Client: The target is bacterial large ribosomal subunit protein uL18: MNDKKQSRLRRARKARSSMRRKGVSRLCVFRTPRHIYAQIIQPTEAGDRVVASASTLDESLRGQGATGNAQAAERVGTLLAERGKQAGVTQVAFDRSGFKYHGRVKALADAARAGGLEF

The starting nanobody is: EVQLQASGGGLVQAGGSLRLSCAASGSILMQPIFAWYRQSPGKERELVAKSDGYGSKYADSVKGRFTISNDAAKNTVDLQMNSLKPEDTAVYYCNARTVIRRGGDYYEVDVWGQGTQVTVSS

This is the structural model for those sequences.
Amino acid sequence: MNDKKQSRLRRARKARSSMRRKGVSRLCVFRTPRHIYAQIIQPTEAGDRVVASASTLDESLRGQGATGNAQAAERVGTLLAERGKQAGVTQVAFDRSGFKYHGRVKALADAARAGGLEF
Amino acid sequence: EVQLQASGGGLVQAGGSLRLSCAASGSILMQPIFAWYRQSPGKERELVAKSDGYGSKYADSVKGRFTISNDAAKNTVDLQMNSLKPEDTAVYYCNARTVIRRGGDYYEVDVWGQGTQVTVSS
């Protein structure tokens, strides 16, 4: 438990620092046992700006079953892609916040790609 | 930890306007999802307005009079209250749902601000 948490946190800090220095927009993913959250963040000189977001807490996704599974993560990814494109962002760097690329995180990423985000 | 600071309440005559503001501070990993609730004496706390940044939901009793707006860069949410009525008298609370890091773990939190009194006189 603690070793896995510490490894995840170390991975997240390293990835975030690299992406910020490069000045690219980021697709950031966070998950908890019950929910998954995703945001597209664009770095600016005044700081990071959230240009799109989606989560299992969104009204458009509520009432569609459980929120802690891959199916829900797919819905979040699809919605995020729609919102990112509406905000004029299609190219992003994927920031999995130190989570491993599988399960709900993979499901979200695959759906976001299918929806037109490039990463 | 995440903290919410609400402000903007007060006494106003019927037909008047007030703007409530709520600022989130602390170690926030994602932009909060904000809502405003209110509670009148002897009643349960009720949703007034909710915003996820893409849509807004309002209680029927305030539609057309109240407007919720977010400022993602400042992590603030405002509630513009127009055409106020005596029945709008209540303590107004802001609420935020977000993710924090504590003790090396991620937690979803549901945080409430201190209430701010709105009193509408006839």
């Amino acid at each position: 438990m603690n070793d896995k948490k510490q490894s995840r946190l170390r991975r997240a800090r390293k990835a975030r620092s690299s992406m910020r220095r490069k000045g690219v927009s980021r697709l950031c993913v966070f998950r908890t046992p019950r929910h998954i959250y995703a945001q597209i963040i664009q770095p600016t000189e005044a700081g990071d700006r959230v240009v799109a977001s989606a989560s299992t807490l969104d009204e458009s996704l509520r009432g569609q079953g459980a929120t802690g599974n891959a199916q829900a993560a797919e819905r979040v990814g699809t919605l995020l892609a729609e919102r990112g494109k509406q905000a004029g962002v299609t190219q992003v760097a994927f920031d999995r916040s130190g989570f491993k690329y599988h399960g709900r995180v993979k499901a979200l990423a695959d759906a976001a790609r299918a929806g037109g985000l490039e990463f | 930890e995440v903290q919410l600071q609400a402000s903007g309440g007060g006494l106003v005559q019927a037909g008047g306007s007030l703007r409530l503001s709520c600022a989130a501070s602390g170690s926030i990993l994602m932009q909060p999802i904000f809502a405003w609730y209110r509670q009148s004496p002897g009643k349960e706390r009720e949703l007034v307005a909710k915003s996820d940044g893409y849509g807004s939901k309002y209680a029927d009793s305030v539609k057309g009079r109240f407007t919720i707006s977010n400022d993602a860069a400042k992590n603030t949410v405002d509630l513009q209250m127009n055409s106020l009525k005596p029945e709008d008298t209540a303590v107004y609370y802001c609420n935020a749902r977000t993710v924090i890091r504590r003790g090396g773990d991620y937690y979803e939190v549901d945080v409430w601000g201190q209430g701010t009194q709105v009193t509408v006189s006839s």

Consultant: All structures and binding effects here are computed predictions that would need experimental confirmation.

Client: Numbering each chain sequentially, what does the binder replacement M30F do to the strength of the complex?

Consultant: It is predicted to strengthen it. The starting design has no reliable pose, whereas the new Phe30 in CDR1 lies against target Tyr37, Gln39, Ser53 and Ser55. A flat, rigid ring probably suits these strands better than flexible methionine. This mutant becomes the running best.

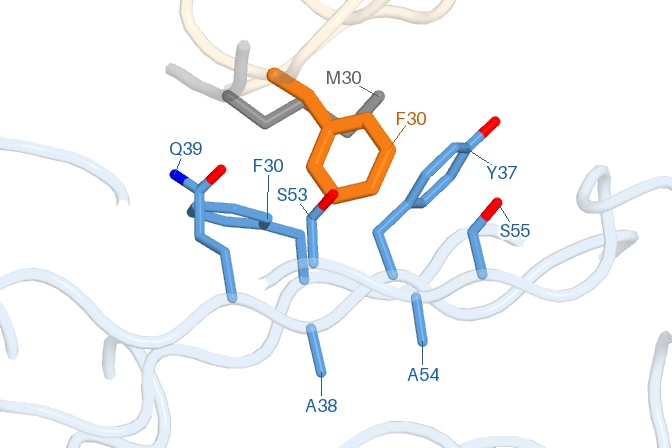
M30F is shown with the old side chain gray, the new one orange, and target residues including Tyr37, Gln39, Ser53 and Ser55 blue. Dashes in these pictures mark polar contacts in a single prediction; the text counts only contacts that most of the models share.

Client: Tell me what E108D does to affinity for the target.

Consultant: It raises predicted affinity greatly, and it stays. In CDR3, both Glu108 and Asp108 hydrogen-bond to target Thr32 and Tyr37 and rest against Thr32 and His35. Aspartate gives up packing with Tyr37, while binder Phe30 gains target Ala54. The shorter acid may let the binder seat more snugly.

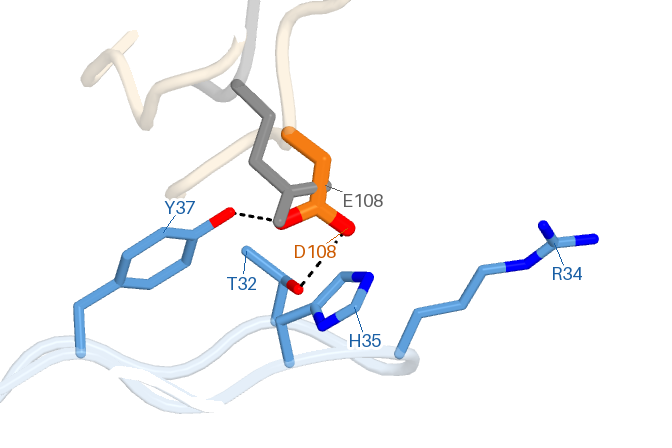
E108D is shown with target Thr32, Arg34, His35 and Tyr37.

Client: Frankly, is Q31P bad news for binding?

Consultant: No, good news: predicted binding rises. Gln31 in CDR1 only grazes target Gln39 and Ser53, while Pro31 nestles against Val50 and Ser53. Proline offers a compact nonpolar surface and may also stiffen the loop. It joins the running best.

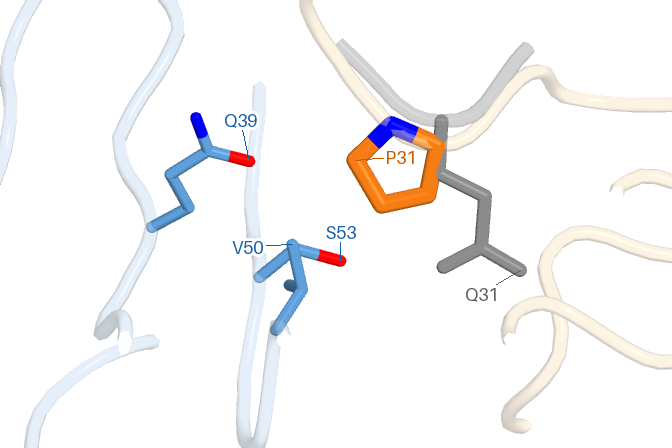
Q31P is shown with target Gln39, Val50 and Ser53.

Client: What does Y54N do to the strength of the complex?

Consultant: It weakens the modelled complex sharply. Tyr54 in CDR2 hydrogen-bonds to the backbone of target Ser53 and leans on Arg83 in a helix. With asparagine, no dependable pose emerges. It is probably too short to do both jobs, so Tyr54 stays.

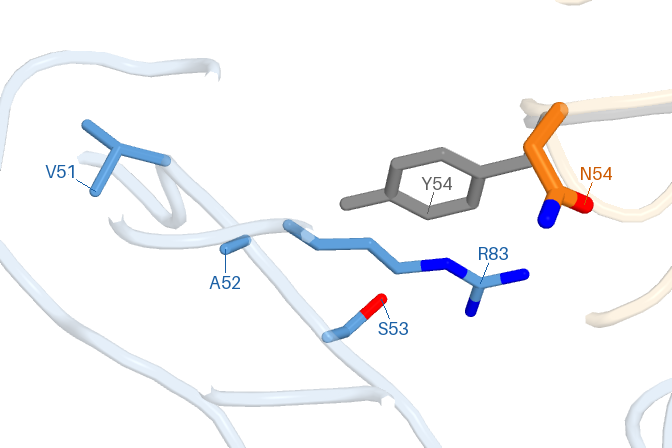
Y54N is laid onto the earlier design's pose, beside target Ser53 and Arg83.

Client: Tell me how T98I affects affinity.

Consultant: It lowers computed affinity greatly and is dropped. Thr98 in CDR3 only brushes target Tyr37 and Leu57, and Ile98 makes no lasting contact. Binder Phe30 gains target Phe30, but binder Leu29 loses it, Lys57 loses its salt bridge to target Glu59, and Arg97 leaves target Leu57. That suggests an indirect effect through loop shape.

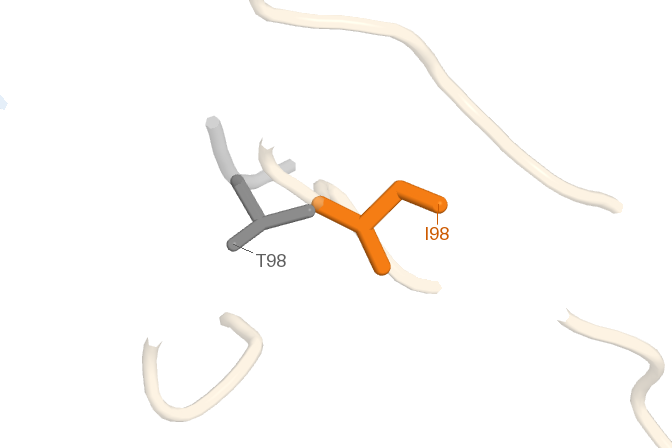
T98I is shown with no target residue near enough to draw.

Client: Is Y106F bad news for binding?

Consultant: No, the prediction is neutral. Tyr106 in CDR3 sits against target Phe30 and Phe99, and Phe106 keeps both while adding Ser97. The ring seems to serve this aromatic patch without needing the hydroxyl. The running best keeps tyrosine.

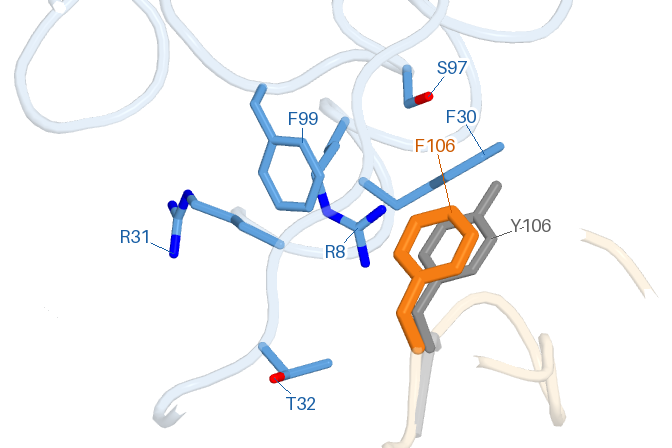
Y106F is shown with target Phe30, Ser97 and Phe99, the old binder laid onto the new pose.

Client: What does V99L do to the strength of the complex?

Consultant: Nothing notable is predicted. Val99 in CDR3 contacts target Tyr37, and the longer leucine also reaches target Phe30, while binder Lys57 adds packing against target Glu59. Either nonpolar side chain appears to fit, but the extra contacts bring no clear gain. Val99 stays.

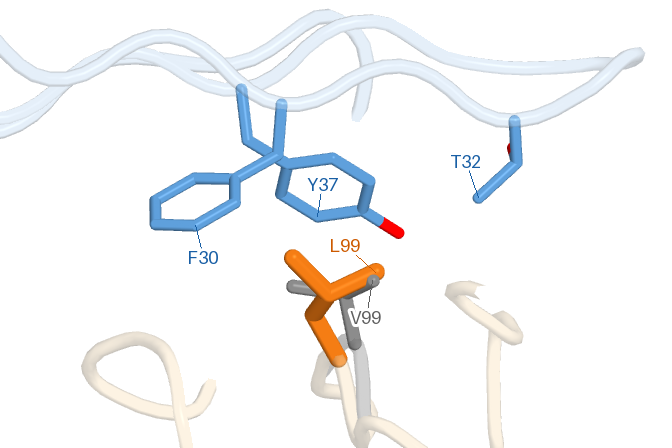
V99L is shown with target Phe30, Thr32 and Tyr37.

Client: Tell me what D52N does to affinity.

Consultant: It leaves expected affinity about unchanged. Asp52 in CDR2 hydrogen-bonds to the backbone of target Glu59 but sits near another negative charge, target Asp58. Neutral Asn52 bonds to Asp58 instead, and binder Lys57 adds packing on Glu59. Relieving the repulsion may offset losing the backbone bond. Asp52 remains.

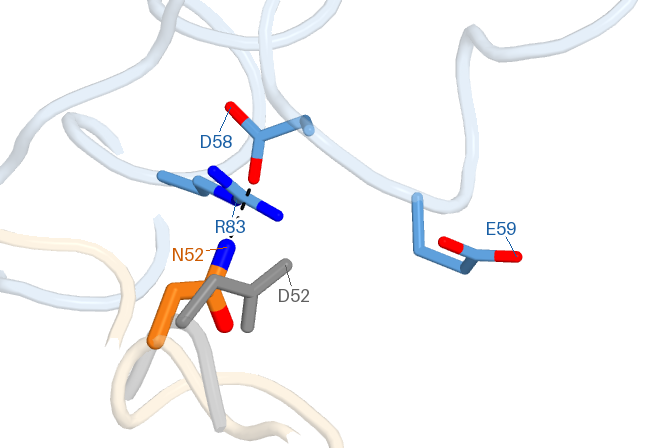
D52N is shown with target Asp58, Glu59 and Arg83.

Client: Plainly, is Y54M bad news for binding?

Consultant: Yes, predicted binding suffers badly. Methionine keeps tyrosine's contact with target Arg83 but loses the hydrogen bond to the Ser53 backbone. Packing alone apparently cannot substitute for a rigid ring bearing a hydroxyl, so this mutant is set aside.

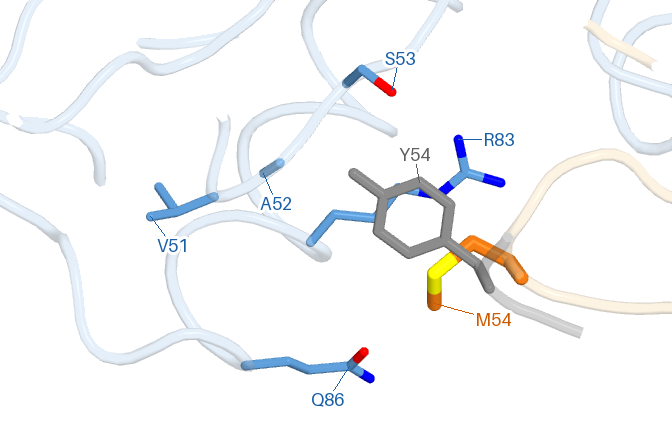
Y54M is shown with target Ser53, Arg83 and Gln86.

Client: What does Y54E do to the strength of the complex?

Consultant: It is predicted to weaken it greatly. An acid could in principle pair with target Arg83, but Glu54 hardly reaches it and lacks tyrosine's bond to Ser53. Binder Leu29 also loses its backbone hydrogen bond to target Gln39, and Pro31 leaves target Val50. Binder Phe30 and Val99 gain target Phe30, apparently without compensating. Tyr54 stays.

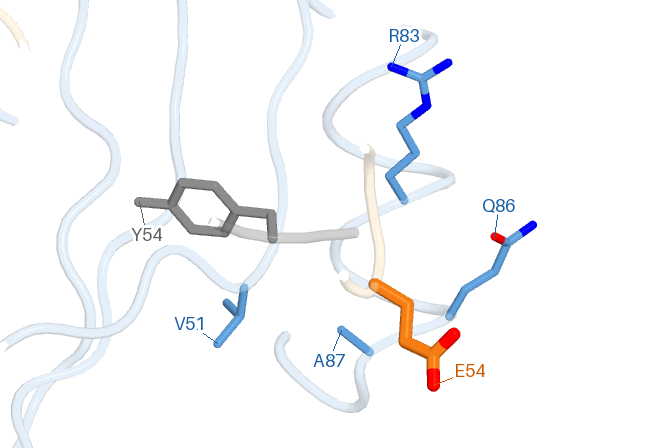
Y54E is shown with target Val51, Arg83 and Gln86, the old binder laid onto the new pose.

Client: Tell me what F30W+D108E does to affinity.

Consultant: It lowers predicted affinity steeply, and neither replacement is kept. Binder Phe30 spans target Tyr37 to Gln39 and Ser53 to Ser55, and Asp108 bonds to target Thr32 and Tyr37, but the mutant cannot be placed reliably. Tryptophan may be too bulky, though glutamate also undoes an earlier gain, so the blame cannot be divided.

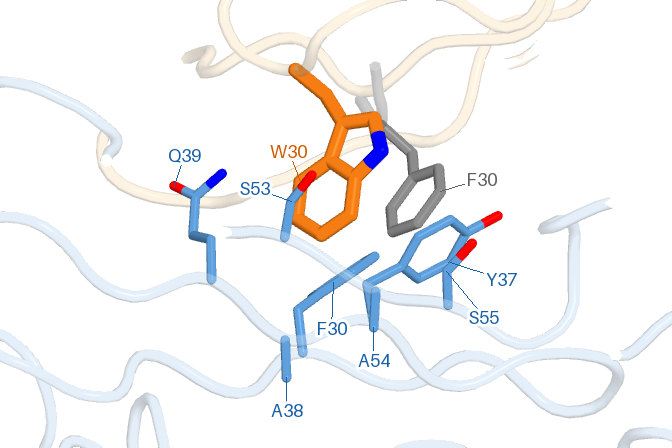
F30W is shown with target Tyr37, Gln39, Ser53 and Ser55.

Client: Is V99R bad news for binding?

Consultant: Yes, modelled binding suffers heavily. Valine rests on target Tyr37, whereas the arginine mutant has no convincing pose. A long, charged side chain probably fits poorly on an aromatic surface that accepts valine or leucine. The running best is unchanged.

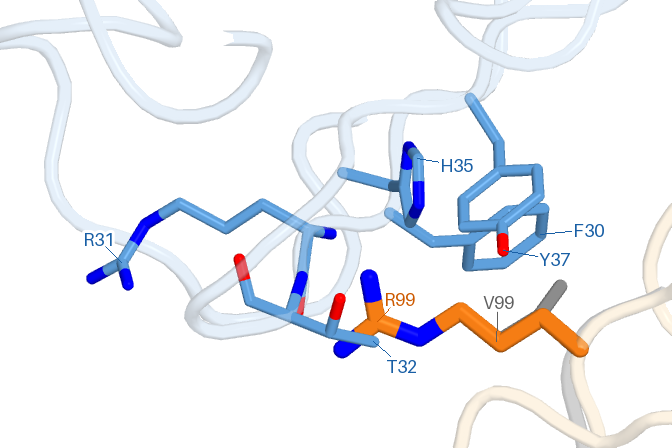
V99R is laid onto the earlier design's pose, beside target Phe30, Arg31 and Tyr37.

Client: What does K57R+R97E do to the strength of the complex?

Consultant: Nothing notable, by the predictions. In CDR2, Arg57 preserves lysine's salt bridge to target Glu59. In CDR3, position 97 trades packing on target Leu57 for a salt bridge to Arg62, while binder Lys50 gains contact with Glu59. These exchanges may cancel out, and the pair is not carried forward.

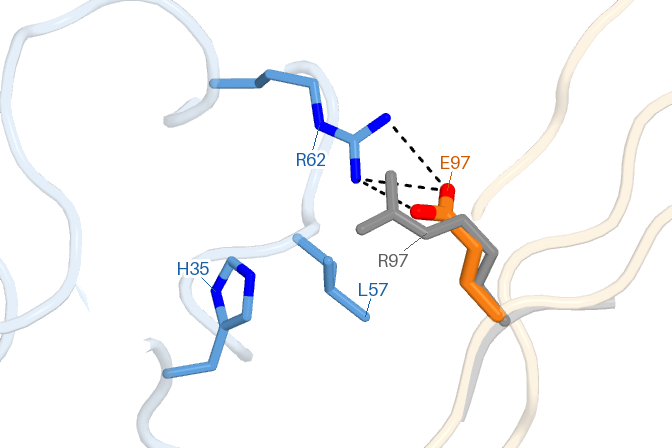
R97E is shown with target His35, Leu57 and Arg62.

Client: Tell me what I33V+K57R does to affinity.

Consultant: It raises computed affinity, making this mutant the running best. Val33 in CDR1 touches target Leu57, as isoleucine does. Arg57 keeps the salt bridge to target Glu59 and adds packing on Glu59 and Arg62, despite sharing the latter's charge. Binder Lys50 no longer holds its own positive charge near Arg62. Broader packing may help, but neither replacement appears alone, so neither can take the credit.

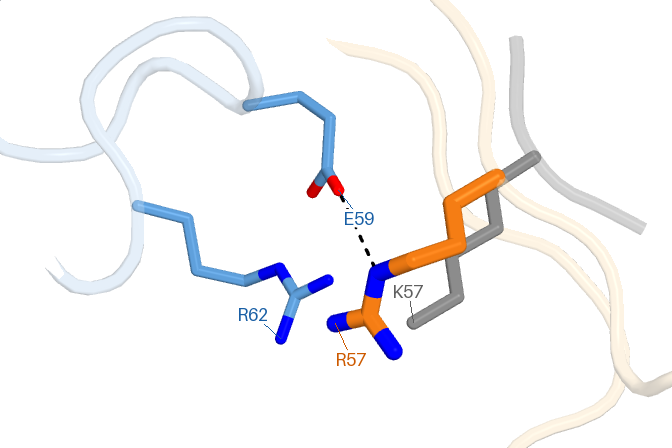
K57R is shown with target Glu59 and Arg62.

Client: Frankly, is F30W+D108F bad news for binding?

Consultant: Yes, predicted binding falls sharply, and both are rejected. Binder Phe30's broad strand contact and Asp108's hydrogen bonds give way to an uncertain pose. Phenylalanine's side chain cannot make those bonds, and tryptophan may crowd the strands, but their effects cannot be separated.

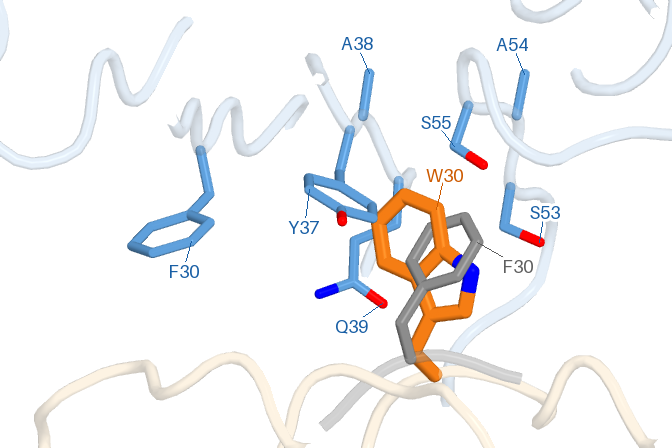
F30W is shown with target Tyr37, Ala38, Gln39 and Ala54.

Client: Which design comes out best overall?

Consultant: The one carrying M30F+Q31P+I33V+K57R+E108D, predicted to bind far better than the start, with a confidently modelled interface: EVQLQASGGGLVQAGGSLRLSCAASGSILFPPVFAWYRQSPGKERELVAKSDGYGSRYADSVKGRFTISNDAAKNTVDLQMNSLKPEDTAVYYCNARTVIRRGGDYYDVDVWGQGTQVTVSS

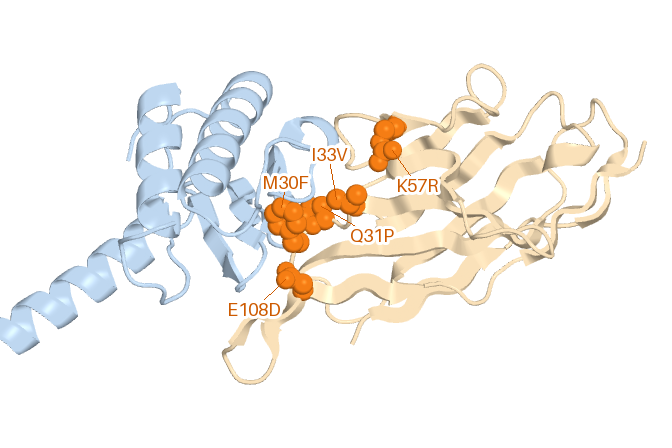
The final complex shows the target pale blue, the binder pale orange, and side chains differing from the start as orange spheres.

Client: What does this target want from a binder?

Consultant: The predictions favor nonpolar cover for its strands, supported by well-placed hydrogen bonds. On the binder, that means phenylalanine at 30, proline at 31, a short acid at 108 for target Thr32 and Tyr37, and tyrosine at 54 to link target Ser53 and Arg83. Binder Val33 and Arg57 are favored as a pair, facing target Leu57 and Glu59. Position 99 accepts valine or leucine, 106 tyrosine or phenylalanine, and 52 aspartate or asparagine.

They disfavor asparagine, methionine or glutamate at 54, isoleucine at 98, arginine at 99, and tryptophan at 30 combined with glutamate or phenylalanine at 108.